User: A tryptophan, flanked by a histidine and a leucine, stands out on one strand of my target, an exonuclease domain-containing protein from Alphaproteobacteria. I have a nanobody to go with it.

Target: MTWQKVWVTDVEGNGATPPEIVEIALLELIDLRPTGRAFHWLVKPELPIAAAVTKIHGLSDDDVADAPSIDDIAEDVVTWTDGSVIVGHNVRVELDVIGRSISGWQPSAAIDTLKLARSLRPGLSSYSLENLGAALNLTAEAERQTGLKHHSAQFDVALTALLFTALLEPLDRDARDLRARDADILFRSQESFL

Starting nanobody: QVQLVESGGGLVQAGDSLTLSCAASGRTFSIKAMGWFRQHPGKEREFVASITSSGGRTYYADSVKGRFTISRDDVKNMVYLQMNSLKPEDTAVYYCAAIRVSGFTSWPNSYDYWGQGTQVTVSS

Computed backbone of the complex, before any changes:
């Protein structure tokens, strides 16, 4: 099975329980290469953005005051990613937040770059996206690709895409398929199928 | 079909202001955002600014933030780029672009329609 086209996906939340989306970024890869197609939305949540979360991703209520609601953008997000393979770093977060926020949204697979990195580059002290970017020398390229310092979800999808490619590109096609399948959290029993 | 035509480029001095215009024609109802890119000699196109059709949300590259302002006139199907405090580093061909997706993007290949470009030259 091939992963010919994937959407690298990242979301930022408002810090509520459960969290609401305030930012979504998408980046298309075909055969491990960016097509140059990428999309980003700011989203106005129903509940305010917590100050502690603003310190993390830099978005405040003022930044999203004029942004569309999740319902306003849902059709576009579904158009690009429903039924598709998505890729993310700790991608359970994206599955849970987007799946809760957009009714009927279901990717066909969700490949976790955290699981890929643990499998293909064992022995690192940290598998955070930031640490993997530094360890594999990907951060500067993600900065050049995005050109925007204040959009953290846009940076994170670019860095996740570079990580995904760096991990899989050295492998032959059969090995890529096997490792991608092993990191697919919708296929594996991580959803607690007993 | 959508056609985009830029105008307003030219030669100016450092510190001057200049307004670029982009006229959209054809089946413009499908456009969800418009933006400006620029290309320095020997380099790839880089994002400058964008504005969405719904809500008028604007985005700017860090290198122009605070100096450039994007705006639109929906009646005329026009998008403008007001460029203040121009620097020699702003010398480039400026391209207008349009996209059929509601999201913001700084990635040029996401844009469906492109103008022919207008030269801006800023002398010191």
């Amino acid at each position: 099975m091939t992963w010919q086209k994937v959407w690298v996906t990242d979301v930022e939340g408002n810090g509520a329980t459960p969290p609401e989306i305030v930012e979504i970024a998408l980046l298309e890869l075909i055969d491990l290469r960016p097509t140059g197609r990428a999309f980003h939305w700011l989203v106005k949540p129903e509940l305010p953005i917590a100050a502690a979360v603003t310190k993390i991703h830099g978005l405040s209520d003022d930044d999203v005051a004029d942004a569309p609601s999740i319902d306003d953008i849902a059709e576009d997000v579904v158009t690009w990613t429903d039924g598709s393979v998505i890729v993310g770093h700790n991608v359970r977060v994206e599955l849970d937040v987007i799946g809760r926020s957009i009714s009927g949204w279901q990717p066909s697979a969700a490949i976790d770059t955290l699981k890929l990195a643990r499998s293909l580059r064992p022995g690192l002290s940290s598998y955070s996206l930031e640490n993997l970017g530094a360890a594999l020398n990907l951060t500067a390229e993600a900065e050049r690709q995005t050109g925007l310092k204040h959009h953290s979800a846009q940076f994170d999808v670019a860095l996740t895409a570079l990580l995904f490619t760096a991990l899989l590109e050295p492998l032959d096609r059969d090995a890529r398929d096997l490792r991608a399948r092993d990191a697919d959290i919708l296929f594996r029993s991580q959803e607690s199928f007993l | 079909q959508v056609q985009l035509v830029e105008s307003g480029g030219g030669l100016v001095q450092a510190g001057d202001s200049l307004t670029l215009s982009c006229a959209a024609s054809g089946r413009t109802f499908s456009i969800k955002a418009m933006g400006w890119f620029r290309q320095h000699p020997g380099k790839e196109r880089e994002f400058v600014a964008s504005i969405t059709s719904s809500g008028g949300r604007t985005y700017y590259a860090d290198s122009v933030k605070g100096r450039f302002t994007i705006s639109r006139d929906d009646v005329k199907n026009m998008v403008y780029l007001q460029m203040n405090s121009l620097k020699p580093e702003d010398t480039a061909v400026y391209y207008c672009a349009a996209i059929r997706v509601s999201g913001f993007t700084s990635w040029p290949n996401s844009y469906d329609y492109w103008g022919q470009g207008t030269q801006v030259t800023v002398s010191s």

How should I read the answers?

Expert: Every structure and binding outcome here is computed, and none is measured. Numbering runs sequentially along each chain, with no antibody scheme. Each step is compared with the baseline, the best design so far. Initially that is your nanobody, which has no reliable pose on the target.

User: What does p.Gly103Arg do in CDR3?

Expert: Gly103 has no dependable contacts to begin with. With arginine the modelled interaction gets weaker, and the pose stays too uncertain to say why.

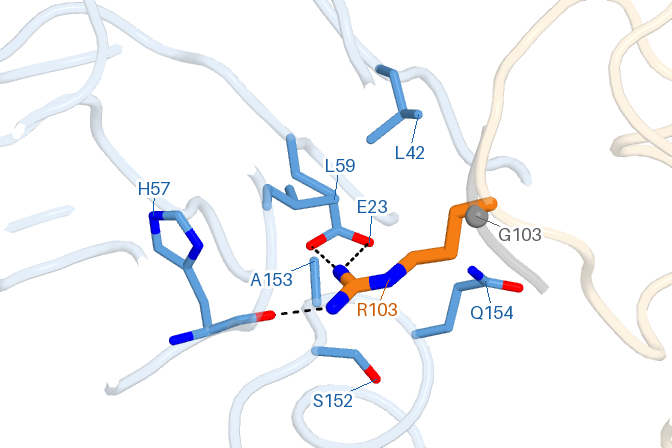
Overlay for p.Gly103Arg near target Leu42, His57 and Gln154, with the old side chain gray, the new one orange and target residues blue. Each close-up shows one of several predicted models, with close polar atoms joined by dashes; only those that persist from model to model count as bonds in the text.

User: And p.Ser106Tyr with p.Ser110Leu, in the same loop?

Expert: Neither serine has a known partner. The pair is predicted to diminish binding. No trustworthy pose emerges, and the effect cannot be assigned to either substitution.

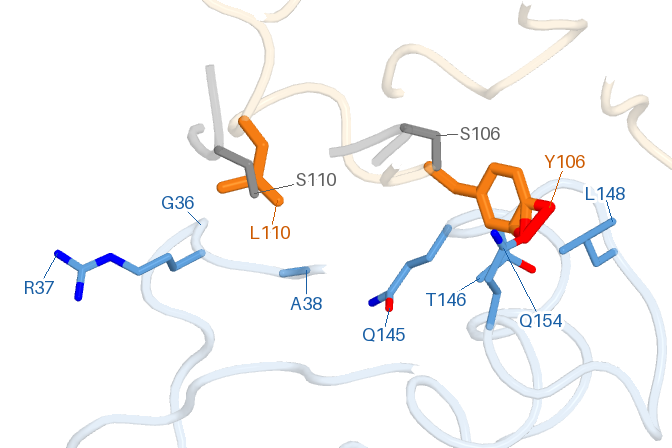
p.Ser106Tyr and p.Ser110Leu with target Gly36, Ala38 and Thr146.

User: How about p.Ser110Val alone?

Expert: It swaps the unplaced serine for a branched, nonpolar residue. Modelled binding weakens, and the nanobody remains unsettled.

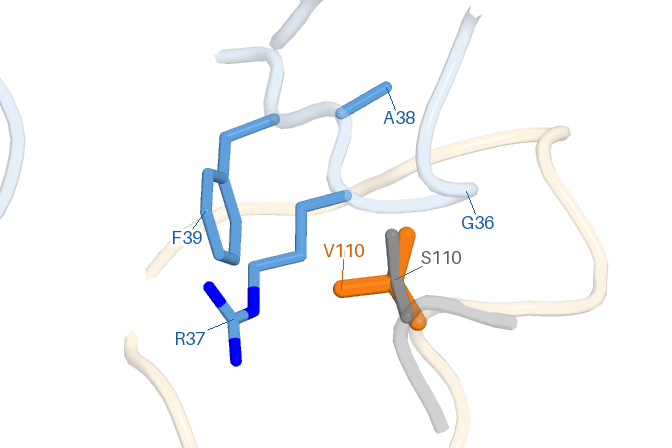
p.Ser110Val beside target Gly36 to Phe39.

User: Or p.Ser110Gly?

Expert: This strips away the side chain of that serine, whose contacts are unknown. Predicted binding drops. Excess bulk therefore seems unlikely to be the whole explanation at this position.

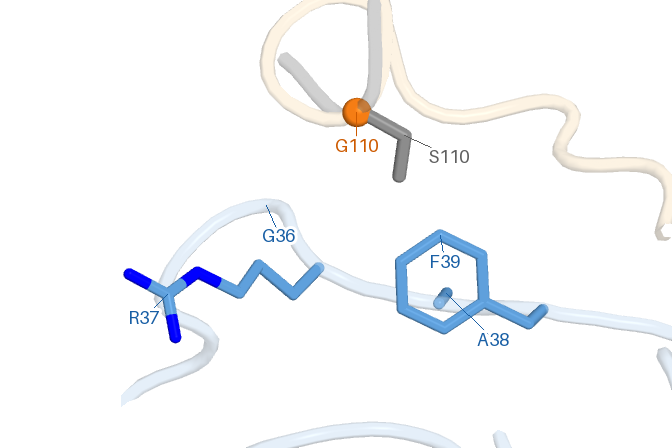
p.Ser110Gly beside target Gly36 to Phe39.

User: What about p.Ser110His?

Expert: A polar ring replaces the same unplaced serine, and the modelled interaction gets weaker. These replacements all lack serine's small hydroxyl side chain, which may matter, but without a credible pose that is a guess.

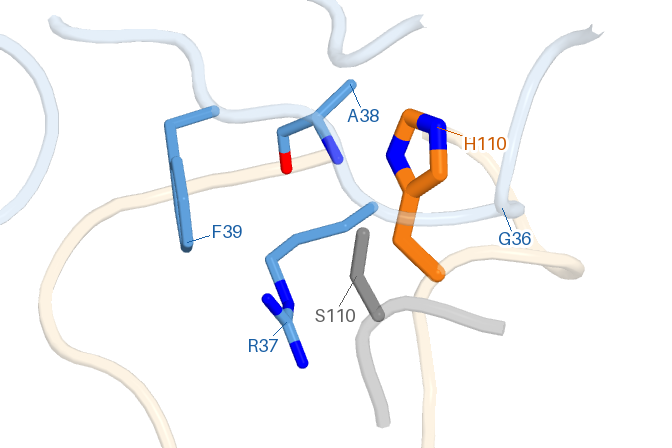
p.Ser110His beside target Gly36 to Phe39.

User: Suppose CDR3 takes p.Ser102Tyr and p.Gly103Phe together.

Expert: Neither original residue has established contacts. The aromatic pair is expected to diminish binding, and it leaves no firm interface to interpret.

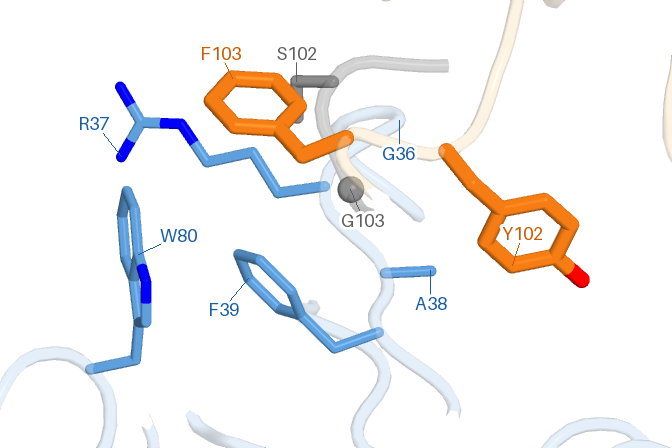
Overlay for p.Ser102Tyr and p.Gly103Phe near target Arg37, Phe39 and Trp80.

User: What happens with p.Ser106His?

Expert: Ser106 likewise has no defined partner. Histidine makes the computed interaction weaker, with the pose still in doubt. The starting nanobody remains the baseline.

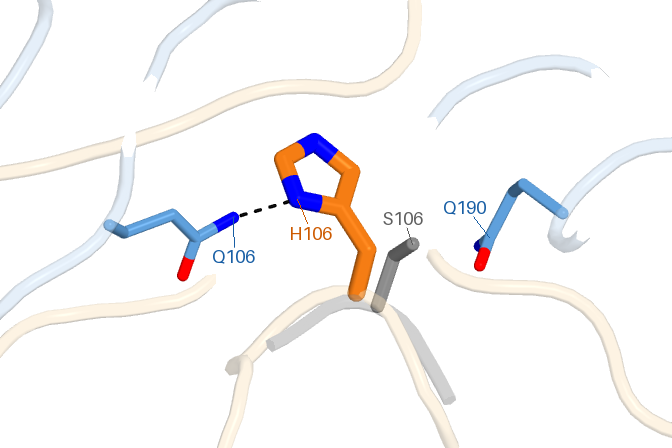
Overlay for p.Ser106His near target Gln106 and Gln190.

User: And p.Gly103Asp?

Expert: It replaces the unplaced CDR3 glycine with a short acidic residue. This is predicted to boost binding greatly, and it becomes the baseline. The nanobody now has a defined pose. Asp103 pairs backbone to backbone with target His40, also hydrogen-bonds to that histidine and to the backbone of Leu42, and rests against His40 and Trp41. Its carboxylate probably fastens the loop along this target strand.

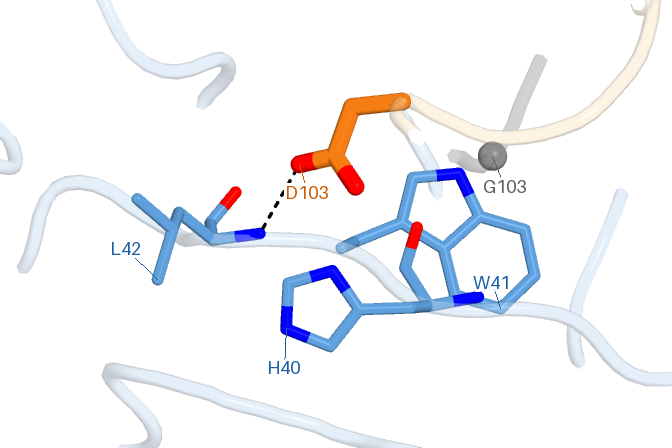
p.Gly103Asp with target His40, Trp41 and Leu42.

User: How does p.Asp103Glu compare?

Expert: It lengthens the side chain that engages target His40, Trp41 and Leu42, keeping the charge. The modelled interaction gets much weaker. Glu103 retains the backbone pairing with His40 but loses the other hydrogen bonds and lies against target Pro68. Binder Thr105 also leaves target Ala38. The extra methylene likely carries the carboxylate past its partners.

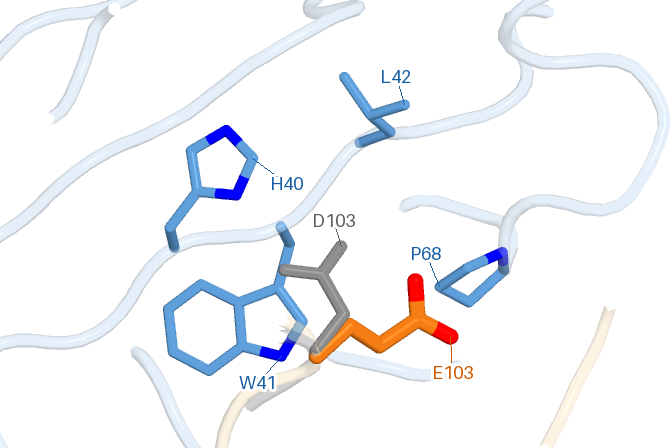
p.Asp103Glu with target His40, Trp41, Leu42 and Pro68.

User: What of p.Val101Glu with p.Thr105Tyr, both in CDR3?

Expert: Val101 nestles against target Phe39, Trp41 and Asp76, and its backbone hydrogen-bonds to Trp41. Thr105 touches target Ala38. Together the substitutions are predicted to diminish binding.

The pose shifts: Glu101 meets target Arg37, Phe39 and Trp80, while Tyr105 finds no lasting partner. Binder Ser102 and Asp103 now bond to the backbone of Ala38, with Ser102 giving up His40. In the framework, Glu44 gains a salt bridge to target Arg144, but Asp62 loses its backbone bond to target Gly147. The loop seems to slip along the strand, and either substitution could be responsible.

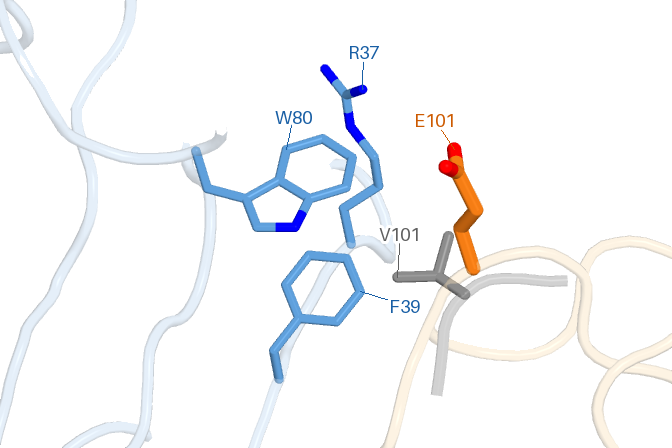
Overlay for p.Val101Glu near target Arg37, Phe39 and Trp80.

User: And p.Asp103Leu?

Expert: Leucine is shaped roughly like aspartate but cannot make its side-chain hydrogen bonds at target His40 and Leu42. Predicted binding falls sharply, and the pose is no longer reliable. Taken with glutamate, this suggests the position needs both polar chemistry and short reach.

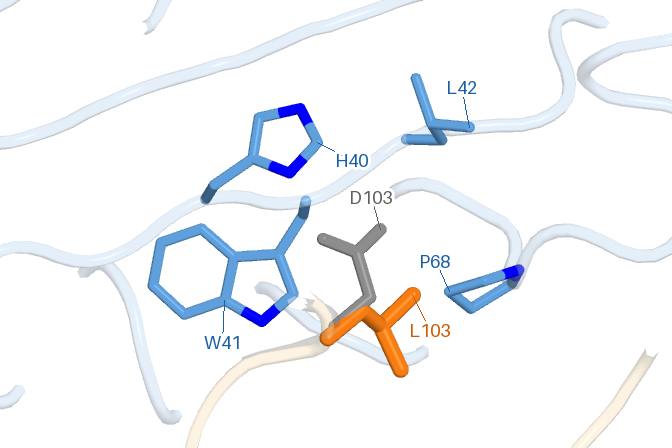
p.Asp103Leu with target His40, Trp41, Leu42 and Pro68.

User: What about p.Ser54Lys in CDR2 with p.Phe104Thr in CDR3?

Expert: Ser54 only grazes target Asp66, while Phe104 sits against target His40, Leu148 and Gln154. The modelled interaction gets weaker. Lys54 does lean on Asp66, but Thr104 merely brushes His40 and Gln154. Binder Asp103 loses a hydrogen bond to His40, and binder Ser106 loses one to Gln154. Removing the ring plausibly loosens the loop, though this step does not isolate it.

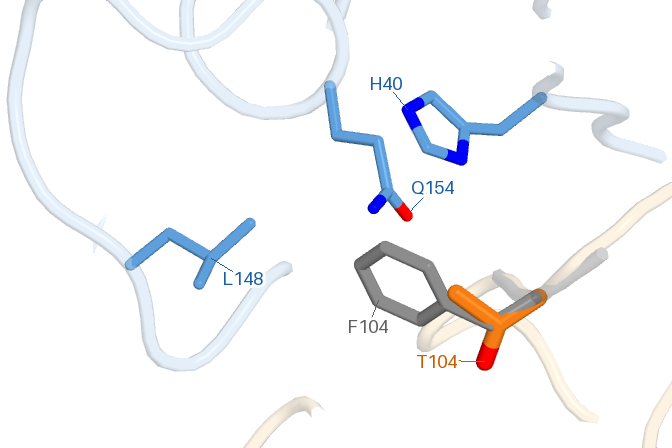
p.Phe104Thr with target His40, Leu148 and Gln154.

User: How does p.Arg57His fare in CDR2?

Expert: Arg57 hydrogen-bonds to the backbone of target Asp66 and contacts Ala67. Predicted binding is essentially unchanged, so the baseline stays. His57 settles against target Leu42 and Asp63, and binder Asp62 gains a salt bridge to target Lys149. The gains may simply offset the losses.

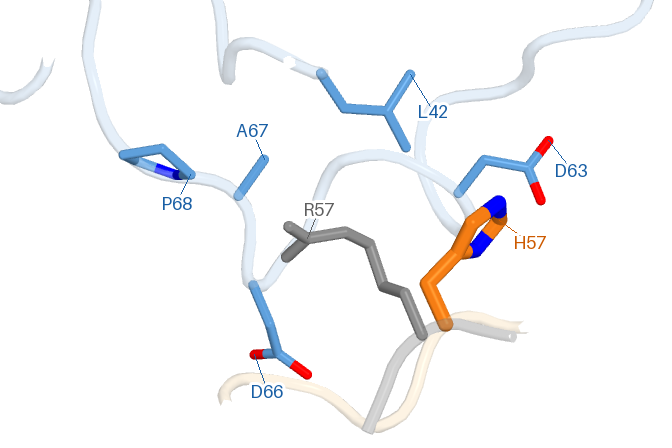
p.Arg57His with target Leu42, Asp63, Asp66 and Ala67.

User: And p.Ser53Trp in CDR2 with p.Ile99Ala in CDR3?

Expert: Neither old residue touches the target consistently. The modelled interaction gets stronger, and both substitutions join Asp103 in the baseline. The new residues make no persistent target contact either. Binder Asp62 gains the salt bridge to target Lys149, while Ser102 stops resting on target His40 and Trp41, and Thr105 on Ala38. These contacts do not explain the gain. An effect on loop shape is possible, from either substitution or both.

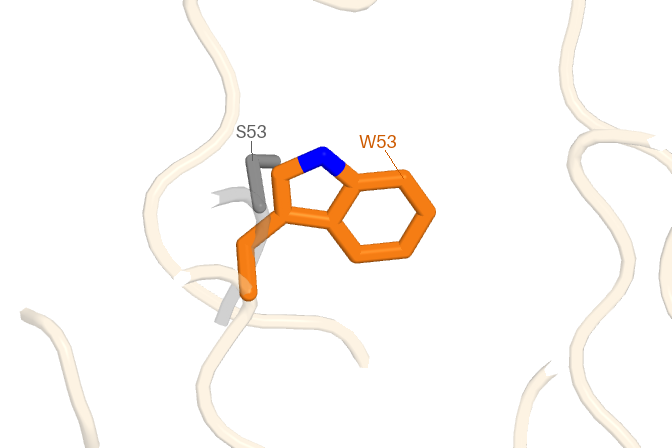
p.Ser53Trp, with no target residue close enough to draw.

User: What does p.Ser54Tyr do?

Expert: In this baseline, Ser54 hydrogen-bonds to the backbone of target Asp66. Tyrosine is predicted to boost binding and is carried forward. It trades that bond for packing against target Asp66 and Pro68. Aromatic rings sit well on proline, so the broader contact probably outweighs the lost bond.

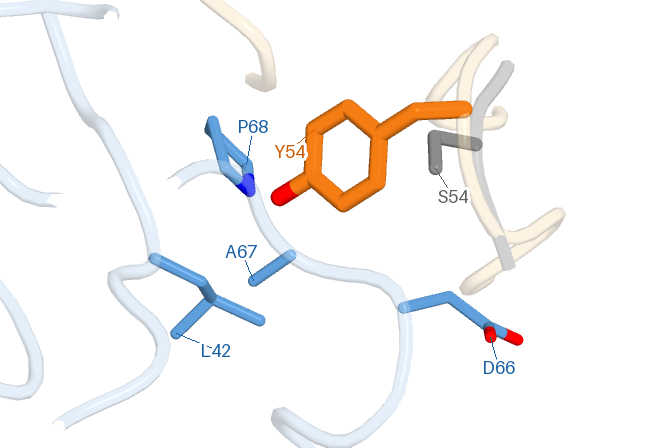
p.Ser54Tyr with target Leu42, Asp66, Ala67 and Pro68.

User: And p.Tyr54Glu?

Expert: It replaces the ring covering target Asp66 and Pro68 with an acid. The modelled interaction gets far weaker, and no dependable pose remains. Serine holds a pose without a ring, so lost packing is probably only part of the cause. Repulsion from target Asp66 may be the rest.

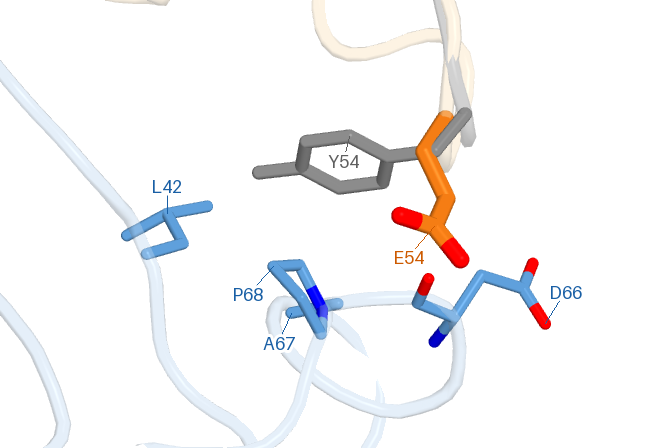
Overlay for p.Tyr54Glu near target Leu42, Asp66, Ala67 and Pro68.

User: Which design comes out best overall?

Expert: The one carrying p.Ser53Trp, p.Ser54Tyr, p.Ile99Ala and p.Gly103Asp. Its predicted binding is far stronger than the starting nanobody's, and its modelled interface is well defined.

Final nanobody: QVQLVESGGGLVQAGDSLTLSCAASGRTFSIKAMGWFRQHPGKEREFVASITWYGGRTYYADSVKGRFTISRDDVKNMVYLQMNSLKPEDTAVYYCAAARVSDFTSWPNSYDYWGQGTQVTVSS

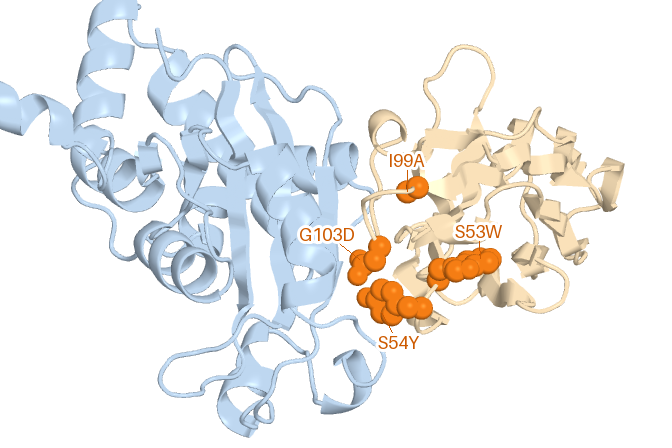
The whole final complex, with the target pale blue, the binder pale orange and side chains that differ from the start as orange spheres.

User: So what does this target want from a binder?

Expert: The predictions favor a CDR3 laid along the target strand from Ala38 to Leu42, anchored by a short aspartate at binder position 103. Around it, nonpolar Val101 meets target Phe39 and Trp41, and aromatic Phe104 meets target His40, Leu148 and Gln154. Small hydroxyl-bearing residues at 102, 105, 106 and 110 bond to the target's backbone. Most of these preferences rest on paired substitutions or uncertain poses, so they are tentative.

Outside CDR3, the predictions favor tyrosine at 54, against target Asp66 and Pro68, while 57 accepts arginine or histidine. The final model also shows binder Trp107 in a patch that includes target Leu27, Pro34 and Thr146, and salt bridges from binder Lys32, Arg57 and Asp62 to target Asp76, Asp63 and Lys149, respectively. Positions 107, 32 and 62 are untested.

The predictions argue against a longer or nonpolar side chain at 103, an acid at 54 and, less firmly, replacing the loop's serines or shrinking Phe104.